Fitting a helical minibinder to Csl4

The binder covers a patch of Csl4 where strands present leucine, isoleucine, valine and phenylalanine side chains, with charged residues among them and in the neighboring loops. Csl4, here from Schizosaccharomyces pombe, is a component of the RNA-processing exosome complex. Every structure and outcome described here is a model's prediction, and none was measured in an experiment.

The target sequence is: MNLVLPGQVVARGAPNGEGTVKRGDYIISTRTGIFDPEKNSVTYPRKVEETAVLPNVGSIVLARVSRINARQATVNISVVDDVCTKDEFQGVIHVQDIRATEKNKVKVQNSFRPGDIVRALVISLGDGSSYFLTTARNDLGVIFAQSSETGEQMFPVDYQHMQTKSGYTEMRKCAKPILDE

The starting binder, 88 residues long, is: SSVAGQAEDIYEEAQKVLEEIEKAGKVTDENKEQAQDLKNSLKGLKKGIKEQAEPTIQDYYIQMGIKAMLLIVKAELKRLIREIEANQ

Computed backbone of the complex, before any changes:
Amino acid sequence: MNLVLPGQVVARGAPNGEGTVKRGDYIISTRTGIFDPEKNSVTYPRKVEETAVLPNVGSIVLARVSRINARQATVNISVVDDVCTKDEFQGVIHVQDIRATEKNKVKVQNSFRPGDIVRALVISLGDGSSYFLTTARNDLGVIFAQSSETGEQMFPVDYQHMQTKSGYTEMRKCAKPILDE
Amino acid sequence: SSVAGQAEDIYEEAQKVLEEIEKAGKVTDENKEQAQDLKNSLKGLKKGIKEQAEPTIQDYYIQMGIKAMLLIVKAELKRLIREIEANQ
Repeated sequence: MNLVLPGQVVARGAPNGEGTVKRGDYIISTRTGIFDPEKNSVTYPRKVEETAVLPNVGSIVLARVSRINARQATVNISVVDDVCTKDEFQGVIHVQDIRATEKNKVKVQNSFRPGDIVRALVISLGDGSSYFLTTARNDLGVIFAQSSETGEQMFPVDYQHMQTKSGYTEMRKCAKPILDE
Repeated sequence: SSVAGQAEDIYEEAQKVLEEIEKAGKVTDENKEQAQDLKNSLKGLKKGIKEQAEPTIQDYYIQMGIKAMLLIVKAELKRLIREIEANQ
């Protein structure tokens, strides 16, 4: 069952059910809840907060880098598929999973720093303590960071560099935005 | 630029709220209002970017980063609040 938000299009060309409205050809959710495609309805579970979202293989997660070393970055996952989780989960990005190409030239310290916010893909449920993640896609990587030199917030200027508003530049493995949405 | 400066202010305020809650070991009504104000500021920034005549690739990077930052801060705040209240 898919969680949907108010204003989300959930179906087309069919009569709407409870918790939805028909606007033109679209069926639009009027509330937060679980979409039932058989009824075109959105109902709110009594205890939505008890339905924990867990990372799973194929999930896109948002995480904060907690520490790095030469072989990997360790991160704390708090968002799974754009849903804030109740619990914090540990993830690891091994150096070989940072980029798809030129893997022998990748350095963890040029890709991530503690405090960075990273968009990543879960590739394995791991070893029971940490999920294994990859940023080896153009749309994955650092999306928000603070300069270690100036303390200023940085924004990506290309897929390998971030810059402060004052012009100071640092290397990161940056996420490239998807522009056609 | 104005967009980058606004994003920086939002991130700094979010970090201050988290640090304040961690140091105090409790969440006040003011902290909850601060979190709502941050969410509202994000909406305002997204609207401002959308209304730009010629948004750049950098504007989309900024918007994506701010959205992710707010989601992470929201999740961290909610978890911290829950942990503190469970220990009372």

The binder makes most of its contacts through helix 3, with help from helix 1. Each mutant is built on, and compared with, the best design so far, called the baseline.

What does A75W do to helix 3, where the alanine sits against the target's S78 and C84? The mutation is predicted to be harmless, but brings no gain and is not kept. Tryptophan retains both neighbors, reaches target E88 and hydrogen-bonds to the backbone of T85. The binder shifts, perhaps to make room.

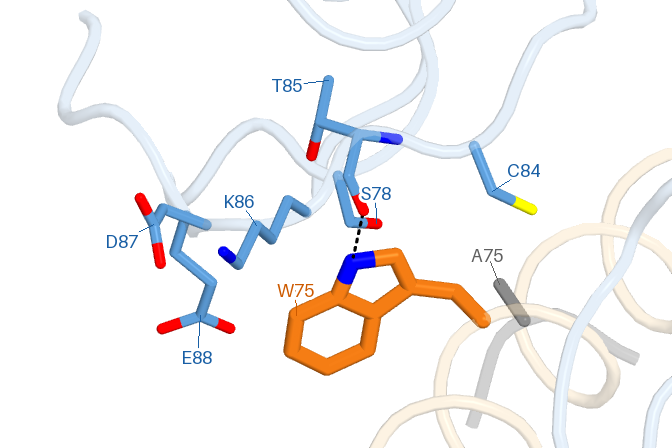
A75W is shown with the old side chain in gray, the new one in orange and target residues, including S78, C84, T85 and E88, in blue. Here and below, any dashes link polar atoms that lie close in one sampled model; a bond that most other predictions lack is treated as absent in the text.

How does E8Q+I57V+G65A fare? Binder E8 forms a salt bridge with target K165, I57 rests on target L179, and G65 grazes target I143 and F144. The calculation is indifferent, so the baseline stays. The new alanine nestles against the target's I143, F144 and F155, possibly offsetting the lost salt bridge and the valine's shorter reach.

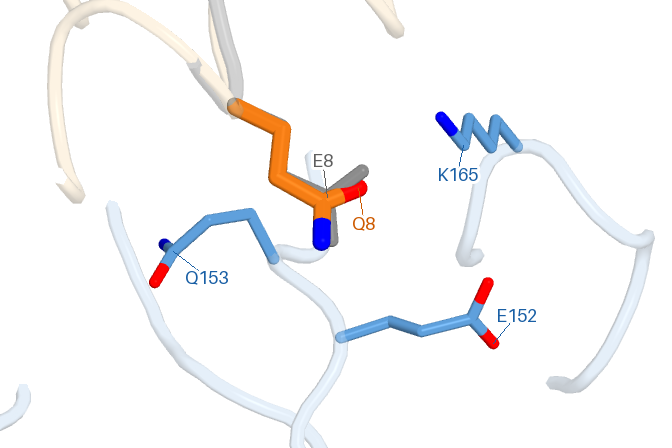
E8Q appears with target residues E152, Q153 and K165.

Does S2N matter, at a loop serine with no stable hold on the target? It comes out neutral in the prediction. Asparagine finds no partner either, so this end of the binder probably contributes little.

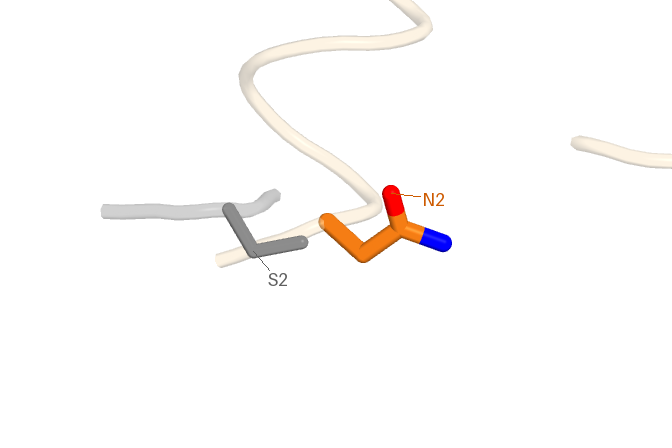
S2N is shown with no target residue near enough to draw.

What happens with M64Y, which replaces a helix 3 methionine lying against the target's I143, A175 and P177? The calculation has no preference, and methionine stays. Tyrosine touches target I143, P177 and I178 as the binder repositions, apparently trading one adequate fit for another.

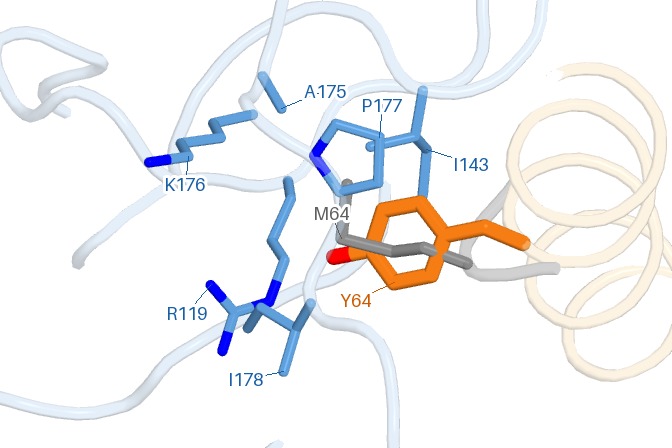
M64Y is drawn among target residues including I143, A175, P177 and I178.

What about E12Y, at a helix 1 glutamate that makes no lasting target contact? This too is predicted to be harmless and is set aside. The binder moves, but the ring finds nothing steady to lean on, which may be why it adds nothing.

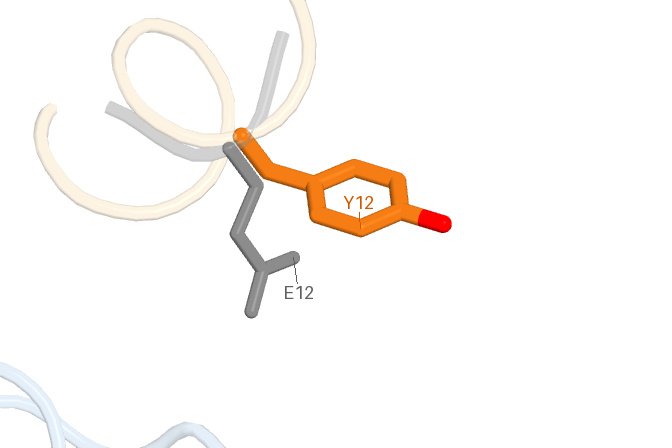
E12Y is pictured without target residues, as none is close enough.

How does the binder take A7W+I57F+I72L+R79H? Its A7 touches target F155, I57 touches target L179, I72 sits against target L62, A63 and I117, and R79 bonds to target S78 and E88. The combination is strongly disfavored by the calculation, and the binder can no longer be placed reliably. Crowding by tryptophan or loss of arginine's charge could be responsible, but no mutation can be singled out.

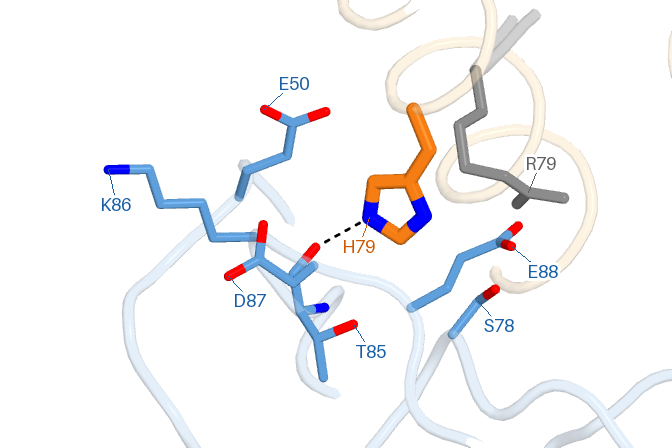
R79H is shown with target residues including S78, K86 and E88.

What comes of A4V, at a helix 1 alanine that only brushes the target's F155? The predicted effect is neutral, leaving the starting design as the baseline. Valine meets that ring more fully, but binder R79 loses its hydrogen bond to target S78, and such changes may cancel.

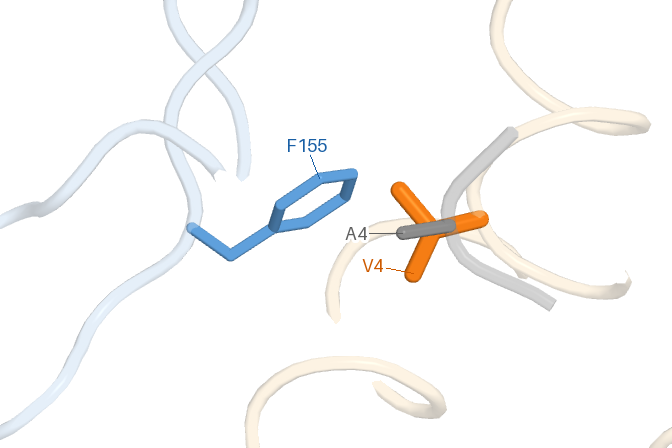
A4V appears beside target residue F155.

What does L71V do, shortening a helix 3 leucine that lies on the target's L62 and V79? It is predicted to be helpful, and this mutant becomes the baseline. Valine only skims target V79 and C84, so local packing does not explain the gain. The binder shifts, bringing its Y11 against target G115 and I117, and the benefit may lie in that new seating.

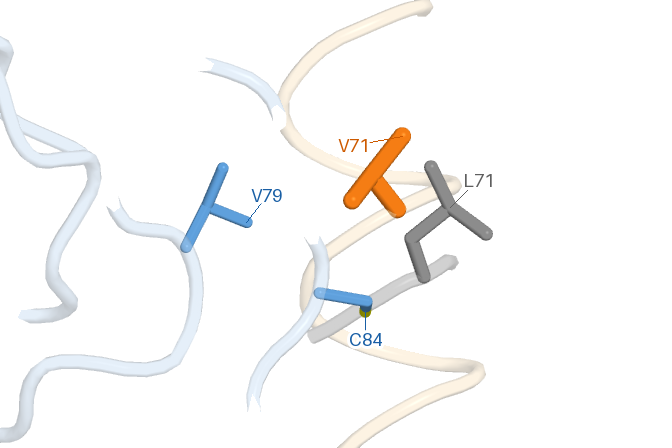
L71V is drawn with target residues V79 and C84.

Does K50S make a difference, at a helix 2 lysine with no consistent target partner? It is neither favored nor disfavored by the calculation and is not carried forward. Serine also stays out of contact, suggesting that the interface does not need this charge.

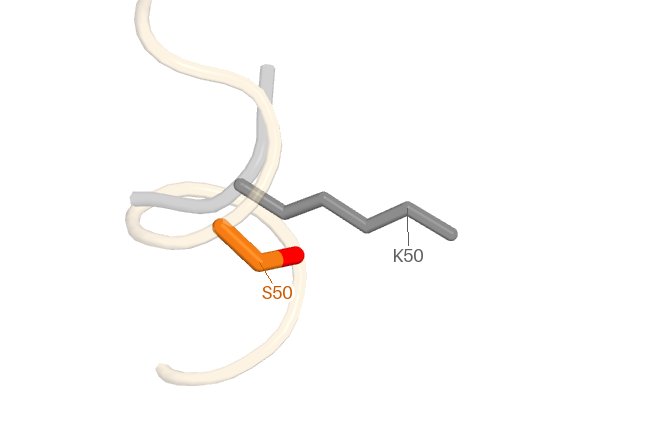
K50S is shown with no target residue in drawing range.

How does E8S+K46N+A68Y compare? In this baseline, binder E8 contacts target Q146, E152 and Q153, binder K46 has no steady partner, and A68 in helix 3 faces target I143. The mutant is predicted to be very harmful, with no dependable bound arrangement. A tyrosine may not fit where alanine meets the target so closely, though losing the glutamate could also matter.

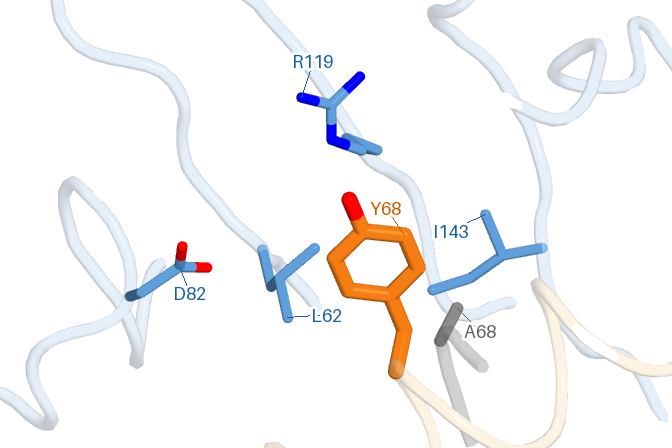
A68Y appears with target residues L62, D82, R119 and I143.

And Q58I alone, at a helix 3 glutamine resting on the target's F155? The calculation disfavors it heavily and gives no trustworthy placement, so there are no new contacts to explain the result. A hydrophobic residue might seem a natural partner for phenylalanine, but isoleucine branches next to the backbone and may have an unsuitable shape here.

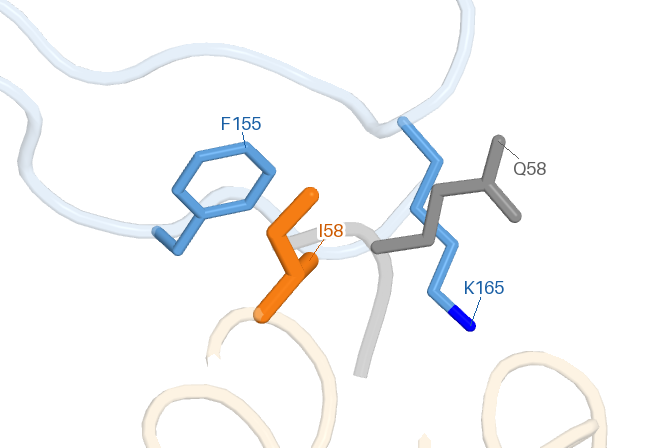
Q58I is pictured with target residues F155 and K165.

What follows from I62E+V71Y+V73Y+A75L, all in helix 3? Binder I62 lies against target Q153, F155 and K165, V71 skims target V79 and C84, V73 has no regular contact, and A75 touches target C84. The set is predicted to be severely harmful, and the binder's position becomes uncertain. Placing a charge against phenylalanine or adding several bulky groups could be to blame, although size at binder position 75 alone is an unlikely cause, since tryptophan was tolerated there.

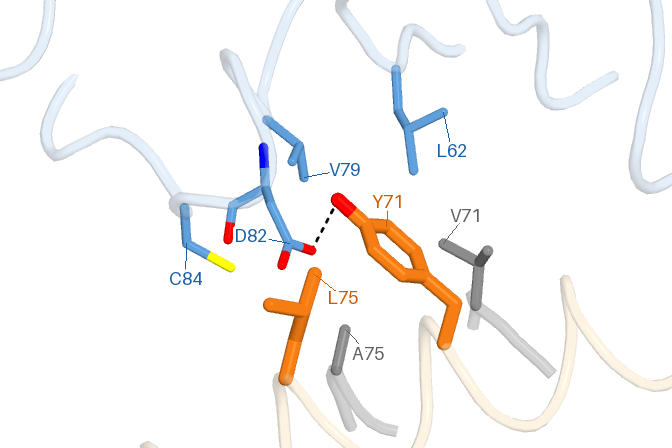
V71Y and A75L are shown with target residues L62, V79, D82 and C84.

Where does V71L+E76D+I81L lead? Binder V71 makes only glancing contacts, E76 pairs with target R64 while lying near the like-charged target E88, and I81 has no steady partner. The mutant is strongly favored by the calculation and becomes the baseline. The restored leucine meets target L62, V79 and D82, aspartate keeps both charged neighbors, and binder L81 stays out of contact. The binder also shifts, setting its L45 on target F144. Since the starting design already had L71, the advance over it lies with E76D, I81L or both. A shorter acid may let the helix settle differently while holding its salt bridge.

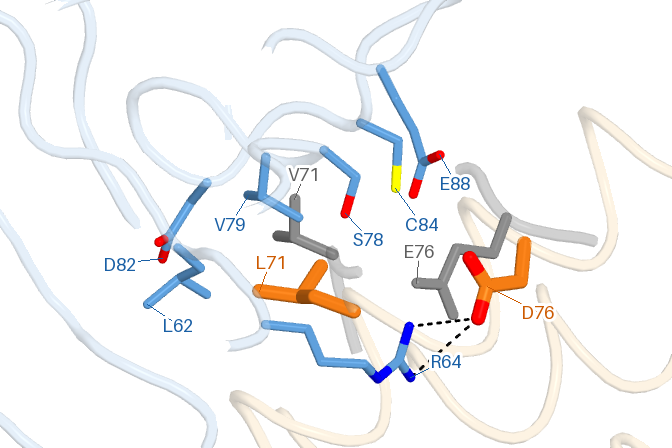
V71L and E76D appear with target residues including L62, R64, V79, D82 and E88.

What is the effect of Q52N+I57E+D59N+K78E? Of these binder residues, only I57 has a steady contact, with target L179. The set is predicted to be slightly helpful, and all four mutations join the baseline. Both asparagines hydrogen-bond to target K165, E57 adds a salt bridge to target K176 while keeping its old neighbor, and E78 grazes target C84. Polar partners for the two lysines plausibly explain the small gain, though the credit cannot be divided.

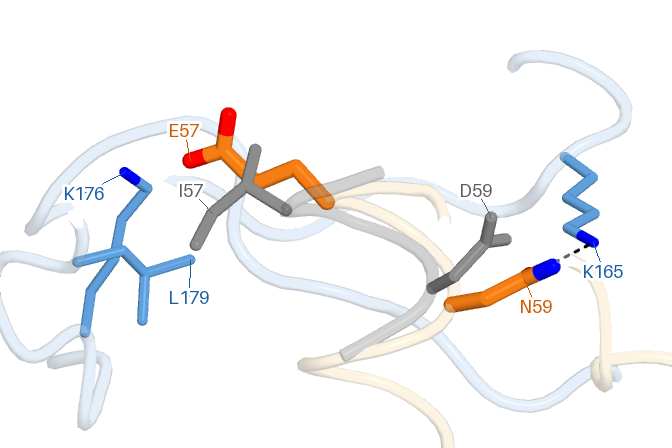
I57E and D59N are drawn with target residues K165, K176 and L179.

How does helix 3 respond to Q58L+G65P+R82Y? Binder Q58 rests on target F155, G65 lightly touches target I143, F144 and Q153, and R82 hydrogen-bonds to the backbone of target K86. By a wide margin, the calculation disfavors this mutant. Leucine loses contact, proline presses on target I143, and tyrosine reaches target Y44 and V48. The binder shifts, and its N52 and E57 lose their bonds to the target lysines. Proline is a natural suspect because it interrupts a helix's hydrogen bonding, but it is not tested alone.

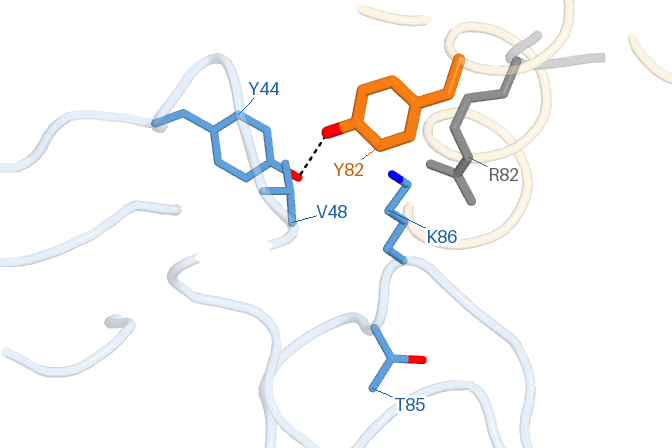
R82Y is shown with target residues Y44, V48, T85 and K86.

What changes with I62L+Q63M+E78K? Binder I62 sits against target Q153, F155 and K165, Q63 has no stable partner, and E78 just reaches target C84. Together the mutations are predicted to be harmless, and the baseline stands. Leucine reproduces isoleucine's contacts, suggesting that either will serve, while the other two make no lasting contact. Binder E57 loses its salt bridge as binder K67 gains one with target D82.

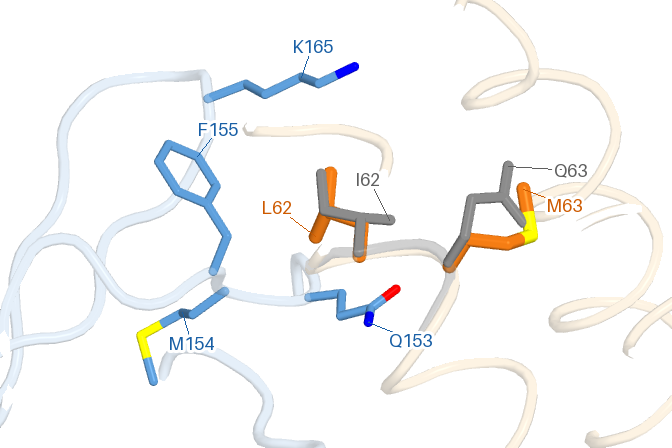
I62L and Q63M appear with target residues Q153, M154, F155 and K165.

What does R79K do to an arginine that lies along target K86 and pairs with target E88? The calculation rates the two about equally, so arginine remains. Lysine keeps the salt bridge with less packing, which suggests that charge matters more here than shape.

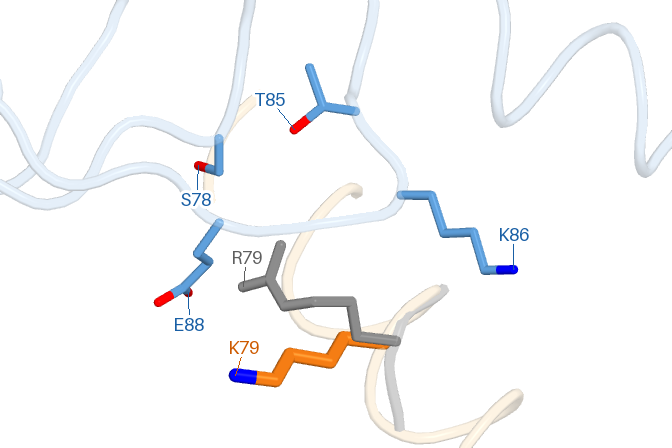
R79K is pictured with target residues S78, T85, K86 and E88.

How about K67R, at a helix 3 lysine that scarcely reaches the target's D82? It is predicted to be neutral and is not adopted. Arginine forms a salt bridge with that aspartate and touches target T32 and Y44, but binder E57 and Y61 come away from target L179, possibly evening the balance.

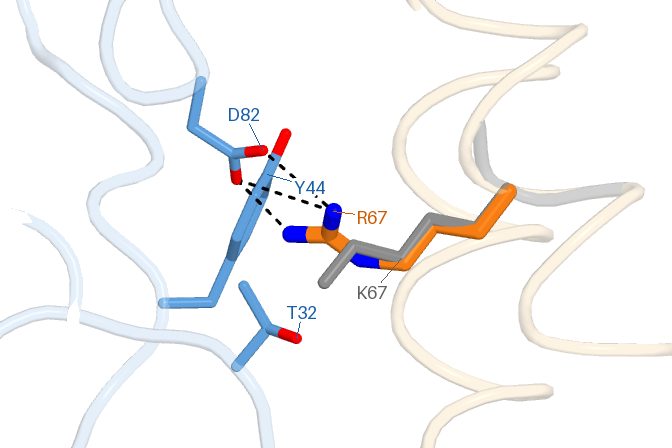
K67R is drawn with target residues T32, Y44 and D82.

What does M64Y do on the current baseline, where the methionine only brushes target I143? Once more it is predicted to be harmless, with no gain to carry forward. The ring settles against target I143 and P177 while binder E57 lets go of target K176 and L179, so added packing again seems to come at a neighbor's expense.

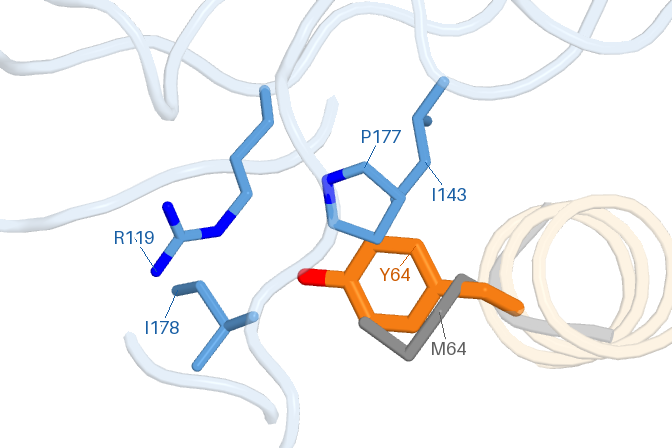
M64Y is shown with target residues R119, I143, P177 and I178.

The best design overall carries Q52N+I57E+D59N+E76D+K78E+I81L. The calculation favors it strongly over the start and models its interface with confidence.

Its sequence is: SSVAGQAEDIYEEAQKVLEEIEKAGKVTDENKEQAQDLKNSLKGLKKGIKENAEPTEQNYYIQMGIKAMLLIVKADLERLLREIEANQ

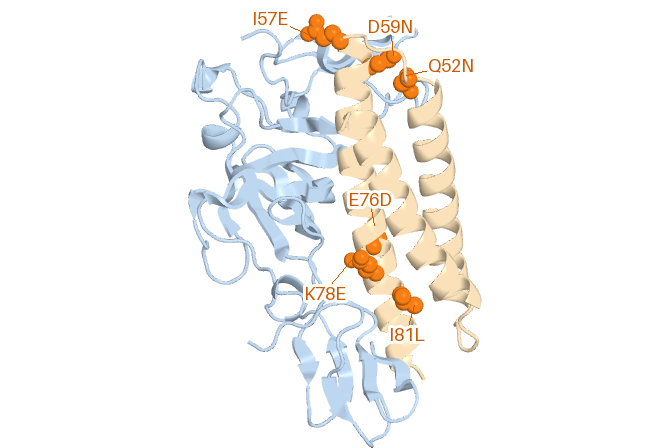
The whole final complex is shown with the target in pale blue, the binder in pale orange and the side chains that differ from the start as orange spheres.

On this target, the predictions favor a helix with a closely fitted hydrophobic face. Binder A68, M69, L71 and I72 cover the target's L62, V79, I117, I143 and F144, assisted by L45 from helix 2. Binder Q58 and I62 cover target F155, with leucine also acceptable at 62, while the rings of binder Y60 and Y61 lie on target L179. The choice at binder position 71 may depend on context, since valine improves the starting design but the best one has leucine.

Around that face, the predictions favor complementary polar groups: an acid at binder position 76 for target R64, with aspartate in the best design, and a positive charge at 79 for target E88. Binder R82 holds the backbone of target K86. Asparagines at binder positions 52 and 59 and glutamate at 57 engage target K165 and K176, as part of a set with only a slight predicted benefit.

The clearest thing to avoid is isoleucine at binder position 58. Proline at 65, a charge at 62 and large rings at 7, 68 or 71 also deserve caution, though each is disfavored only alongside other mutations. Extra bulk at 4, 64 or 75 is tolerated but earns nothing, so a new contact is best judged by what happens to the predicted fit of the whole binder.